The target was a DUF982 domain-containing protein from Paracoccus litorisediminis: MIEISWGKPLTLVVTESGDTQKISTIEQAKYWLRKRWPVVDDARQRALAAVESAMECMLPVQVARKAFENAAQSAGFRTADLA

The starting binder was an antibody Fv, made of heavy and light variable domains: VH: EVQLVESGGGLVKPGGSLKLSCAASGFSVGEYYISWVRQTPEKRLEWVAMISVTGGKTYYPDSVKGRFTISRDNAKNTLYLQMSSLRSEDTAMYYCARIKYLNALGYWGQGTLVTVSS VL: DIQMTQSPASQSASLGESVTITCLASQTIDEDLAWYQQKPGKSPQLLIYAADELEDGVPSRFSGSGSGTKFSFKISSLQAEDFVSYYCQQTMNIPNTFGGGTKLEIK

In silico complex, binder last:
Amino acid sequence: MIEISWGKPLTLVVTESGDTQKISTIEQAKYWLRKRWPVVDDARQRALAAVESAMECMLPVQVARKAFENAAQSAGFRTADLA
Amino acid sequence: EVQLVESGGGLVKPGGSLKLSCAASGFSVGEYYISWVRQTPEKRLEWVAMISVTGGKTYYPDSVKGRFTISRDNAKNTLYLQMSSLRSEDTAMYYCARIKYLNALGYWGQGTLVTVSS
Amino acid sequence: DIQMTQSPASQSASLGESVTITCLASQTIDEDLAWYQQKPGKSPQLLIYAADELEDGVPSRFSGSGSGTKFSFKISSLQAEDFVSYYCQQTMNIPNTFGGGTKLEIK
């Protein structure tokens, strides 16, 4: 299956030393939310639901992207340059 | 390296209060979700408090809600658990633990014992 | 609250054998489950998160599987240091409830 790009990559700062991770597709976002997320909170649950809906073409990709950004903020990620 | 050191446990009578501390090193307490987990004499593990990254949100199970308050002091890199209206069923070893992934607790302190007895 | 039913409560086994410990959730928790080891007199130590992701430094003889409501934890080729206690924890919903524990004893 072709992964669904959501535009410019979102860059998360994932360590105190400044290491980063780029998230470029809905499928990458789903993987991080399911397997590499620091916390399970309401914002993470909303982001996962939005990402899954967007994968099924039931929600615009940019809505899922915003939900993911909100979850990242709630989880304590510093986000590098967001366009 | 990540370290968590609990203190402040002791013997207290029912209805009493106690404040536990968790001194952290190797990470900033303001950048991670951190929890208190207790282990009863029957060896049951019970999650009892969690504080969010910004310290703006706190979470408790119904069994301690209204009686326990988690807080942090970022300048001292320390977490606290204020316990009040203590009951005999609150007797446990209390651990401070930092989340690593998905609320899973990757780093634990050694624990501090709280005994609630007349 | 989500109830976690862990079985067995205790298990005897010999060195070199394999054992499986099971946790059942009272409702779906997707893959949000962790497994812990606890040695006597020590705090719990994370072994597995997200049902099947091995924590760094954990020997490969430990594994986890499952999704939804049924989860398994397996130790292959038991070593002497493995005869301690194990706990599961659901991590999907607060309160993040633990299973009742399994004490593994050497025959």

The site comprised target E16, the stretch from L33 to D41, R44 and Q45, and the segment from S74 to R78. These helices and loops presented basic side chains, including R34, K35 and R36, alongside the nonpolar W37, P38, V39 and V40. Residues are numbered sequentially along each chain, not by an antibody convention. Every complex described here was a computed model, and every outcome a prediction rather than a measurement.

## Variant 1: heavy F27Y + light T91N

The starting design, the current lead at the outset, had no reliable placement on the target, so its contacts could not be assigned. This variant added a hydroxyl in CDR-H1 and an amide in CDR-L3. Predicted binding was essentially unchanged, and the placement remained uncertain.

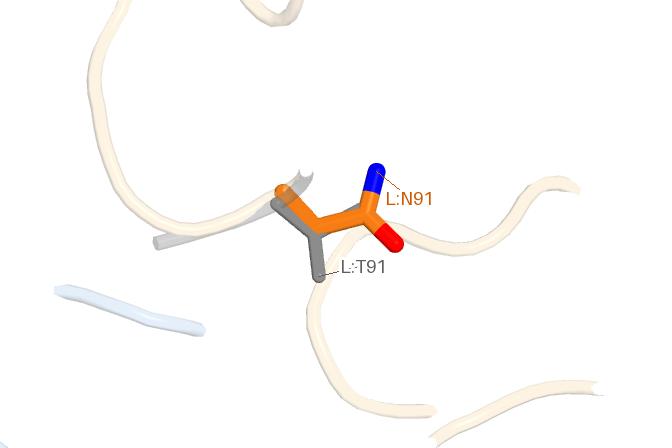
Light T91N, with no target residue near enough to draw; close-ups show the old side chain in gray, the new in orange and target residues in blue. In every panel, a dashed line is a polar contact in that particular model; the text goes by what most predictions agree on, which may be fewer bonds.

## Variant 2: heavy F27V + heavy Y101N

Aromatic residues in CDR-H1 and CDR-H3 gave way to smaller ones. The modelled interaction stayed about as strong, again without a defined interface.

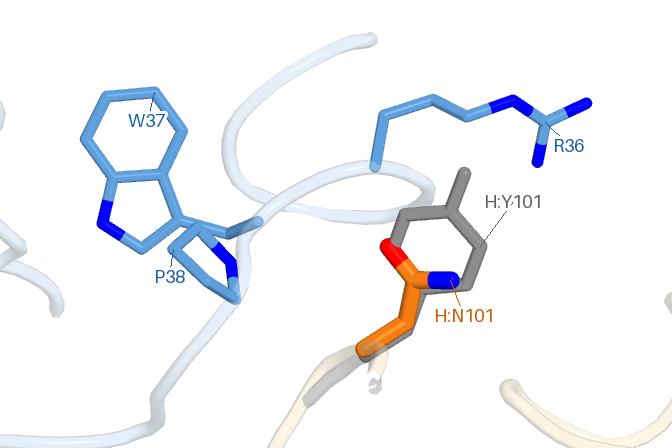
Heavy Y101N beside target R36, W37 and P38.

## Variant 3: heavy Y101F

This mutation kept the CDR-H3 ring but removed its hydroxyl. It made no appreciable difference to predicted binding, and the Fv still lacked a settled position.

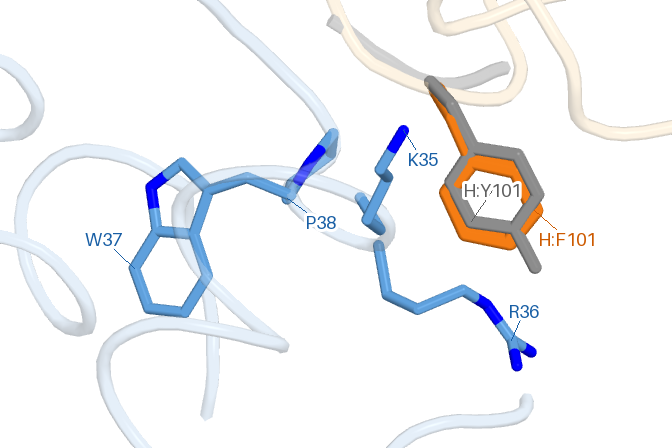
Heavy Y101F with target K35 through P38.

## Variant 4: heavy I99Y

A branched aliphatic residue in CDR-H3 became a larger aromatic one. The variant was a poorer predicted binder, with no dependable contacts to explain why.

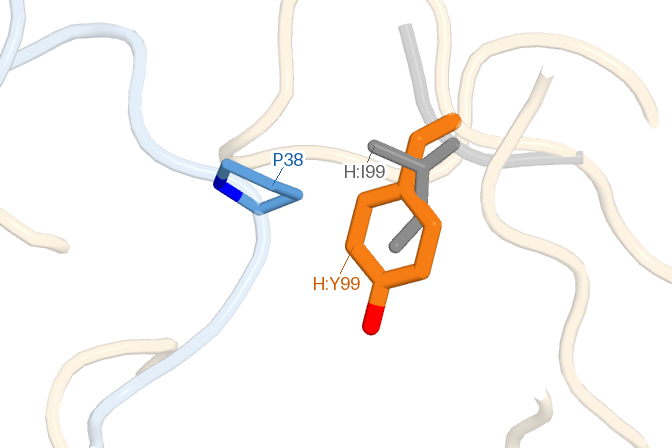
Heavy I99Y near target P38, with the old binder superimposed on the new pose.

## Variant 5: heavy L102E

A carboxylate replaced a hydrophobic side chain in CDR-H3. Predicted binding was reduced. Lost nonpolar surface may have mattered, although neither complex was defined well enough to tell.

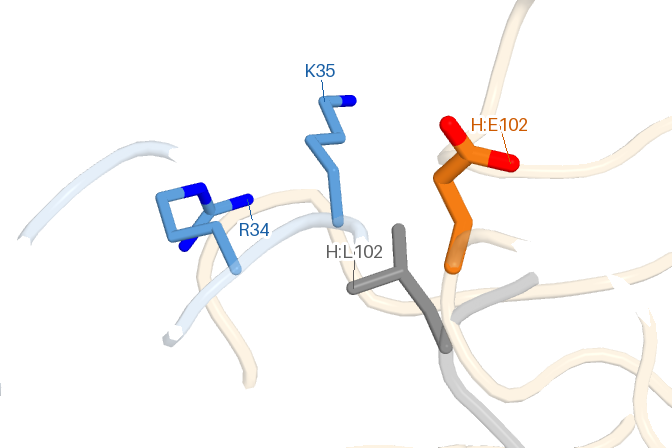
Heavy L102E near target R34 and K35, with the old binder overlaid on the new pose.

## Variant 6: heavy Y33N

A CDR-H1 ring was exchanged for a small amide. The modelled interaction got weaker, and the uncertain geometry left the cause open.

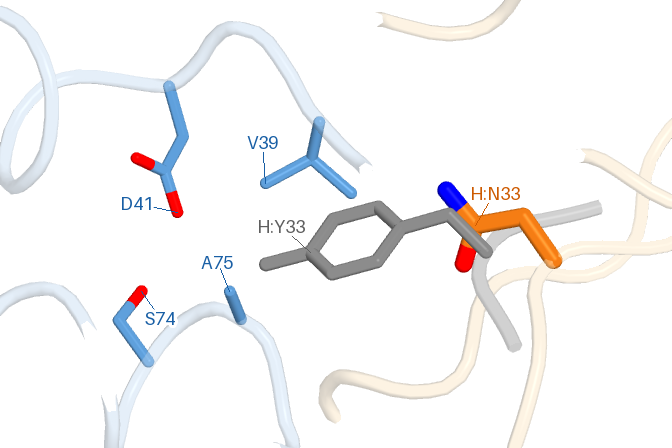
Heavy Y33N with target V39, D41, S74 and A75.

## Variant 7: light E31D

An acidic CDR-L1 side chain was shortened by a methylene group. This variant was predicted to bind more weakly, for no identifiable structural reason. The starting design remained the current lead.

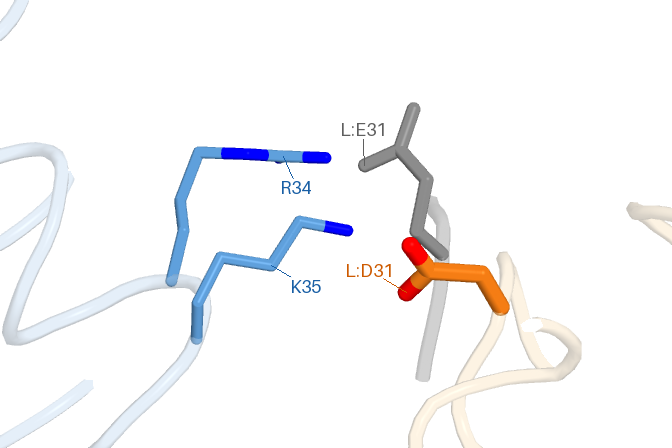
Light E31D beside target R34 and K35.

## Variant 8: heavy Y33W

Heavy Y33, which had no assignable contacts, was enlarged to tryptophan. Predicted binding was far stronger, and the Fv now adopted a well-defined position. Heavy W33 lay against target V39 and A75 and hydrogen-bonded to the A75 backbone. The indole probably anchored the complex by bridging two target segments with its broad face while donating a bond from its NH. This variant became the current lead.

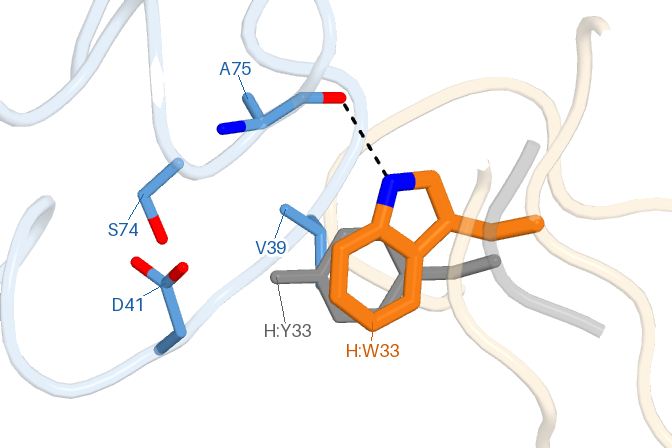
Heavy Y33W among target V39, D41, S74 and A75.

## Variant 9: heavy W33F

Phenylalanine replaced the tryptophan that touched target V39 and A75. The result was a far poorer predicted binder, and the defined placement disappeared. Since tyrosine had not secured one either, aromaticity alone seemed insufficient: the indole's size, its NH or both were probably needed. Heavy W33 was retained.

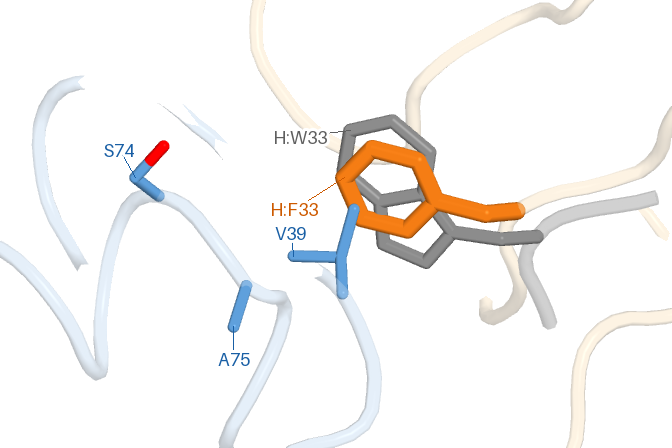
Heavy W33F with target V39, S74 and A75.

## Variant 10: heavy Y101M

Heavy Y101, which rested against target R36, was changed to flexible methionine. Predicted binding was weaker, and the mutation was dropped. Methionine touched target R36 and W37, but heavy S28 and E31 lost contact with target E16, and heavy E31 lost its salt bridge to target R78. The ring may have helped orient the Fv for those CDR-H1 interactions, a role the earlier, unsettled complexes could not have revealed.

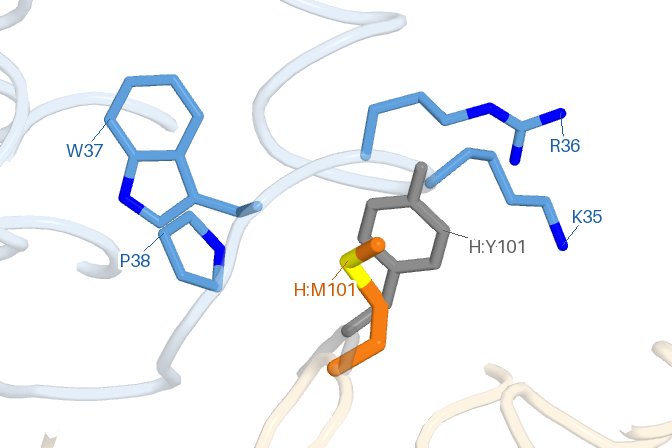
Heavy Y101M alongside target K35 through P38.

## Variant 11: heavy K57R + light M92R

Heavy K57 in CDR-H2 had no persistent target partner, while light M92 in CDR-L3 only grazed target V40 and Q45. With both changed to arginine, predicted binding was improved, and the pair was carried forward.

Heavy R57 hydrogen-bonded to the backbone and side chain of target S74, and light R92 settled against target Q45. These gains apparently outweighed lost packing between heavy L102 and target R34, and between heavy N103 and target V39. Neither mutation could be credited separately.

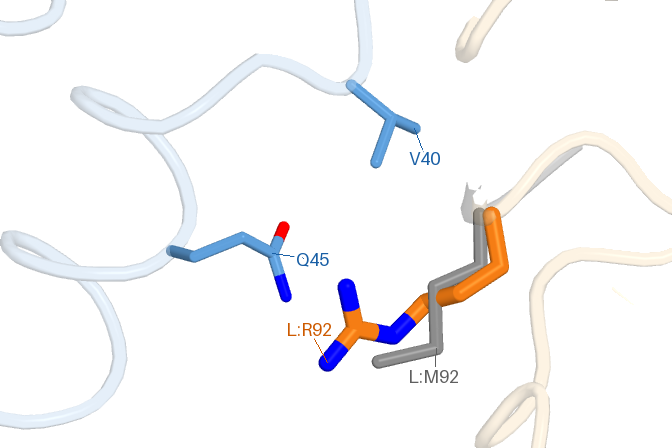
Light M92R beside target V40 and Q45.

## Variant 12: heavy T54R

Heavy T54, another CDR-H2 residue without a lasting contact, became arginine. The modelled interaction got stronger, making this the current lead. Heavy R54 hydrogen-bonded to the backbone of target G76 and lay against target R78, while heavy N103 regained its packing with target V39. The longer reach presumably repaid the cost of bringing positive charges together.

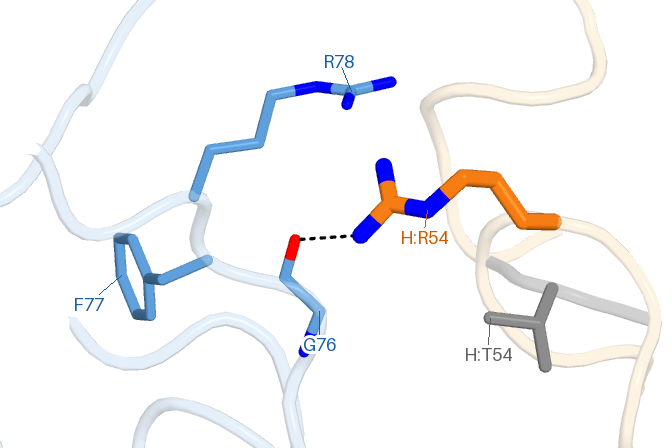
Heavy T54R with target G76, F77 and R78.

## Variant 13: light Y49K

Light Y49, a framework residue hydrogen-bonded to target R36, was mutated to lysine. Predicted binding was greatly reduced, so tyrosine stayed. The bond gave way to a positive charge beside target R36, and light R92 came near target R44. Although heavy W33 and N103 gained contacts, the links from heavy S28 to target E16 and from heavy E31 to target R78 broke. Repulsion plausibly shifted the whole interface.

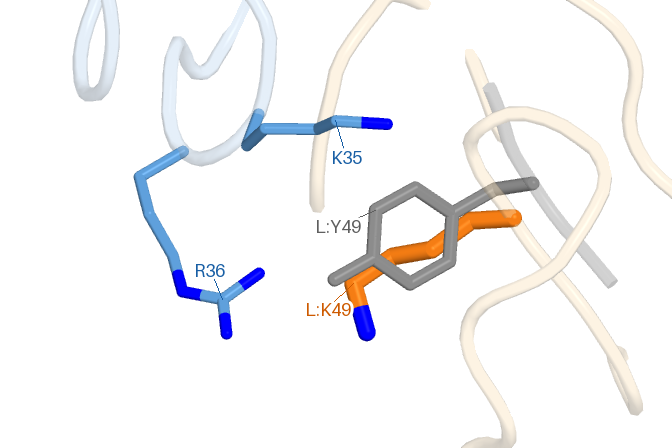
Light Y49K near target K35 and R36.

## Variant 14: heavy V53Q + heavy L102D

Heavy V53 touched target G76. Heavy L102 nestled against target K35, W37 and V40 and formed backbone hydrogen bonds with W37 and P38. The double variant was predicted to bind far more weakly and was set aside.

Glutamine preserved the G76 contact. Aspartate kept the backbone bonds and gained a salt bridge to target R44, but lost leucine's packing. Elsewhere, heavy I99 and N103 gained packing, while heavy Y32 lost its bond to target E16. Placing charge on a nonpolar patch was a likely cause, consistent with heavy L102E, though a contribution from heavy V53Q could not be excluded.

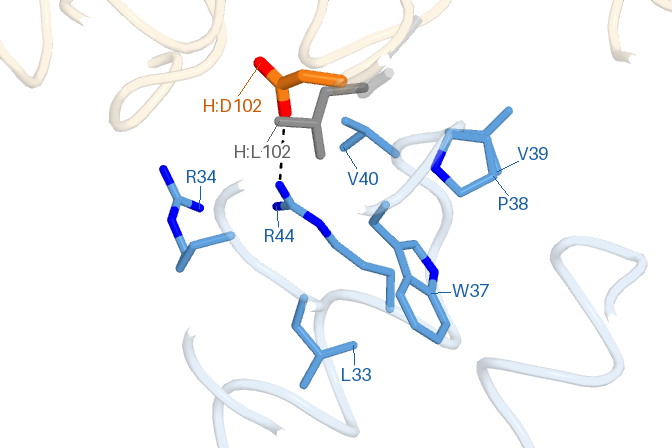
Heavy L102D amid target residues including W37, P38, V40 and R44.

## Variant 15: heavy N103F + light R92Y

Heavy N103 touched target V39 and hydrogen-bonded to the backbone at P38 and V40, while light R92 contacted target Q45. Both became aromatic. The modelled interaction got far weaker, no reliable placement survived, and neither mutation was kept. A bulky ring may have disrupted the close backbone pairing of CDR-H3, but the two effects were not separable.

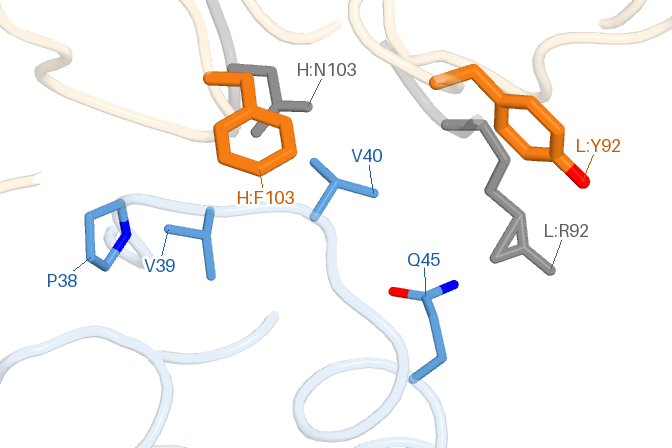
Heavy N103F + light R92Y with target P38, V39, V40 and Q45.

## Variant 16: light D52Y

Tyrosine replaced the CDR-L2 aspartate that formed a salt bridge with target K35. Predicted binding was weaker, leaving the current lead in place. Light Y52 hydrogen-bonded to the same lysine, and light R92 approached the like-charged target R44. A neutral hydrogen bond was probably a poor substitute for charge pairing on this basic stretch.

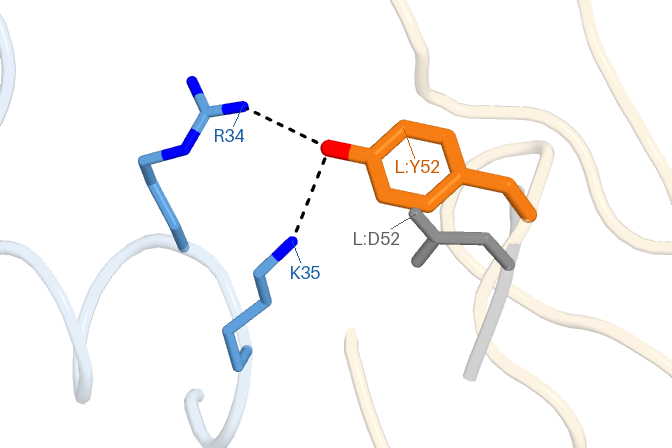
Light D52Y beside target R34 and K35.

## Variant 17: light D32L

Light D32 in CDR-L1, salt-bridged to target R44, became leucine. The variant was predicted to bind more tightly and became the current lead. Leucine gave up the salt bridge and rested against target V40. Covering that nonpolar side chain was apparently worth more than an ion pair, whose partners must shed water to meet.

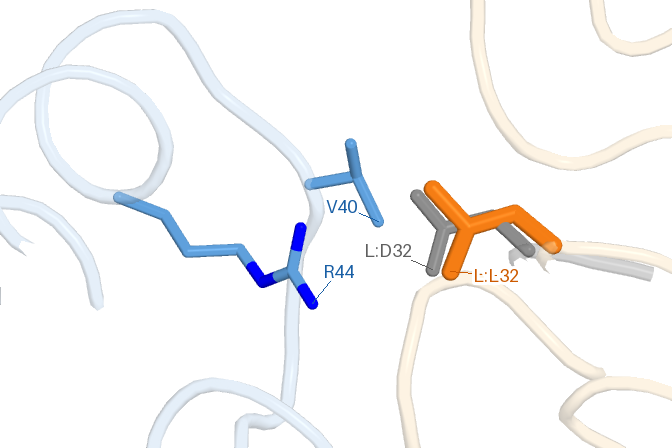
Light D32L with target V40 and R44.

## The resulting design and the target's preferences

The best design carried heavy Y33W + T54R + K57R and light D32L + M92R: VH: EVQLVESGGGLVKPGGSLKLSCAASGFSVGEYWISWVRQTPEKRLEWVAMISVRGGRTYYPDSVKGRFTISRDNAKNTLYLQMSSLRSEDTAMYYCARIKYLNALGYWGQGTLVTVSS VL: DIQMTQSPASQSASLGESVTITCLASQTIDELLAWYQQKPGKSPQLLIYAADELEDGVPSRFSGSGSGTKFSFKISSLQAEDFVSYYCQQTRNIPNTFGGGTKLEIK

It was a far better predicted binder than the start, with a confidently modelled interface.

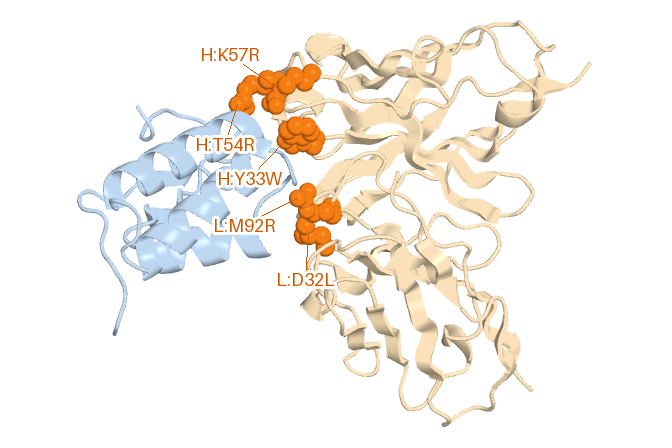
The whole final complex, with the target pale blue, the binder pale orange and side chains differing from the start as orange spheres.

Above all, the predictions favored tryptophan at heavy 33, against target V39 and A75. In CDR-H3 they favored a ring at heavy 101 beside target R36, hydrophobic leucine at 102 and compact, polar asparagine at 103, the latter two pairing with the target backbone. Leucine at light 32 added cover for target V40.

Around this core, the preferred partners were polar. Arginines at heavy 54 and 57 reached the backbone of target G76 and S74, although heavy R57 was tested only together with light R92. Acidic light E31, D52 and E53 met target R34 and K35, and light Y49 bonded to target R36. Heavy S28, E31 and Y32 held target E16, with heavy E31 also pairing with target R78.

The predictions disfavored smaller residues at heavy 33, acids at heavy 102, lysine at light 49, loss of the acid at light 52, and aromatics introduced together at heavy 103 and light 92. Despite the site's many basic residues, they favored matching each side chain to its immediate surroundings over simply adding negative charge.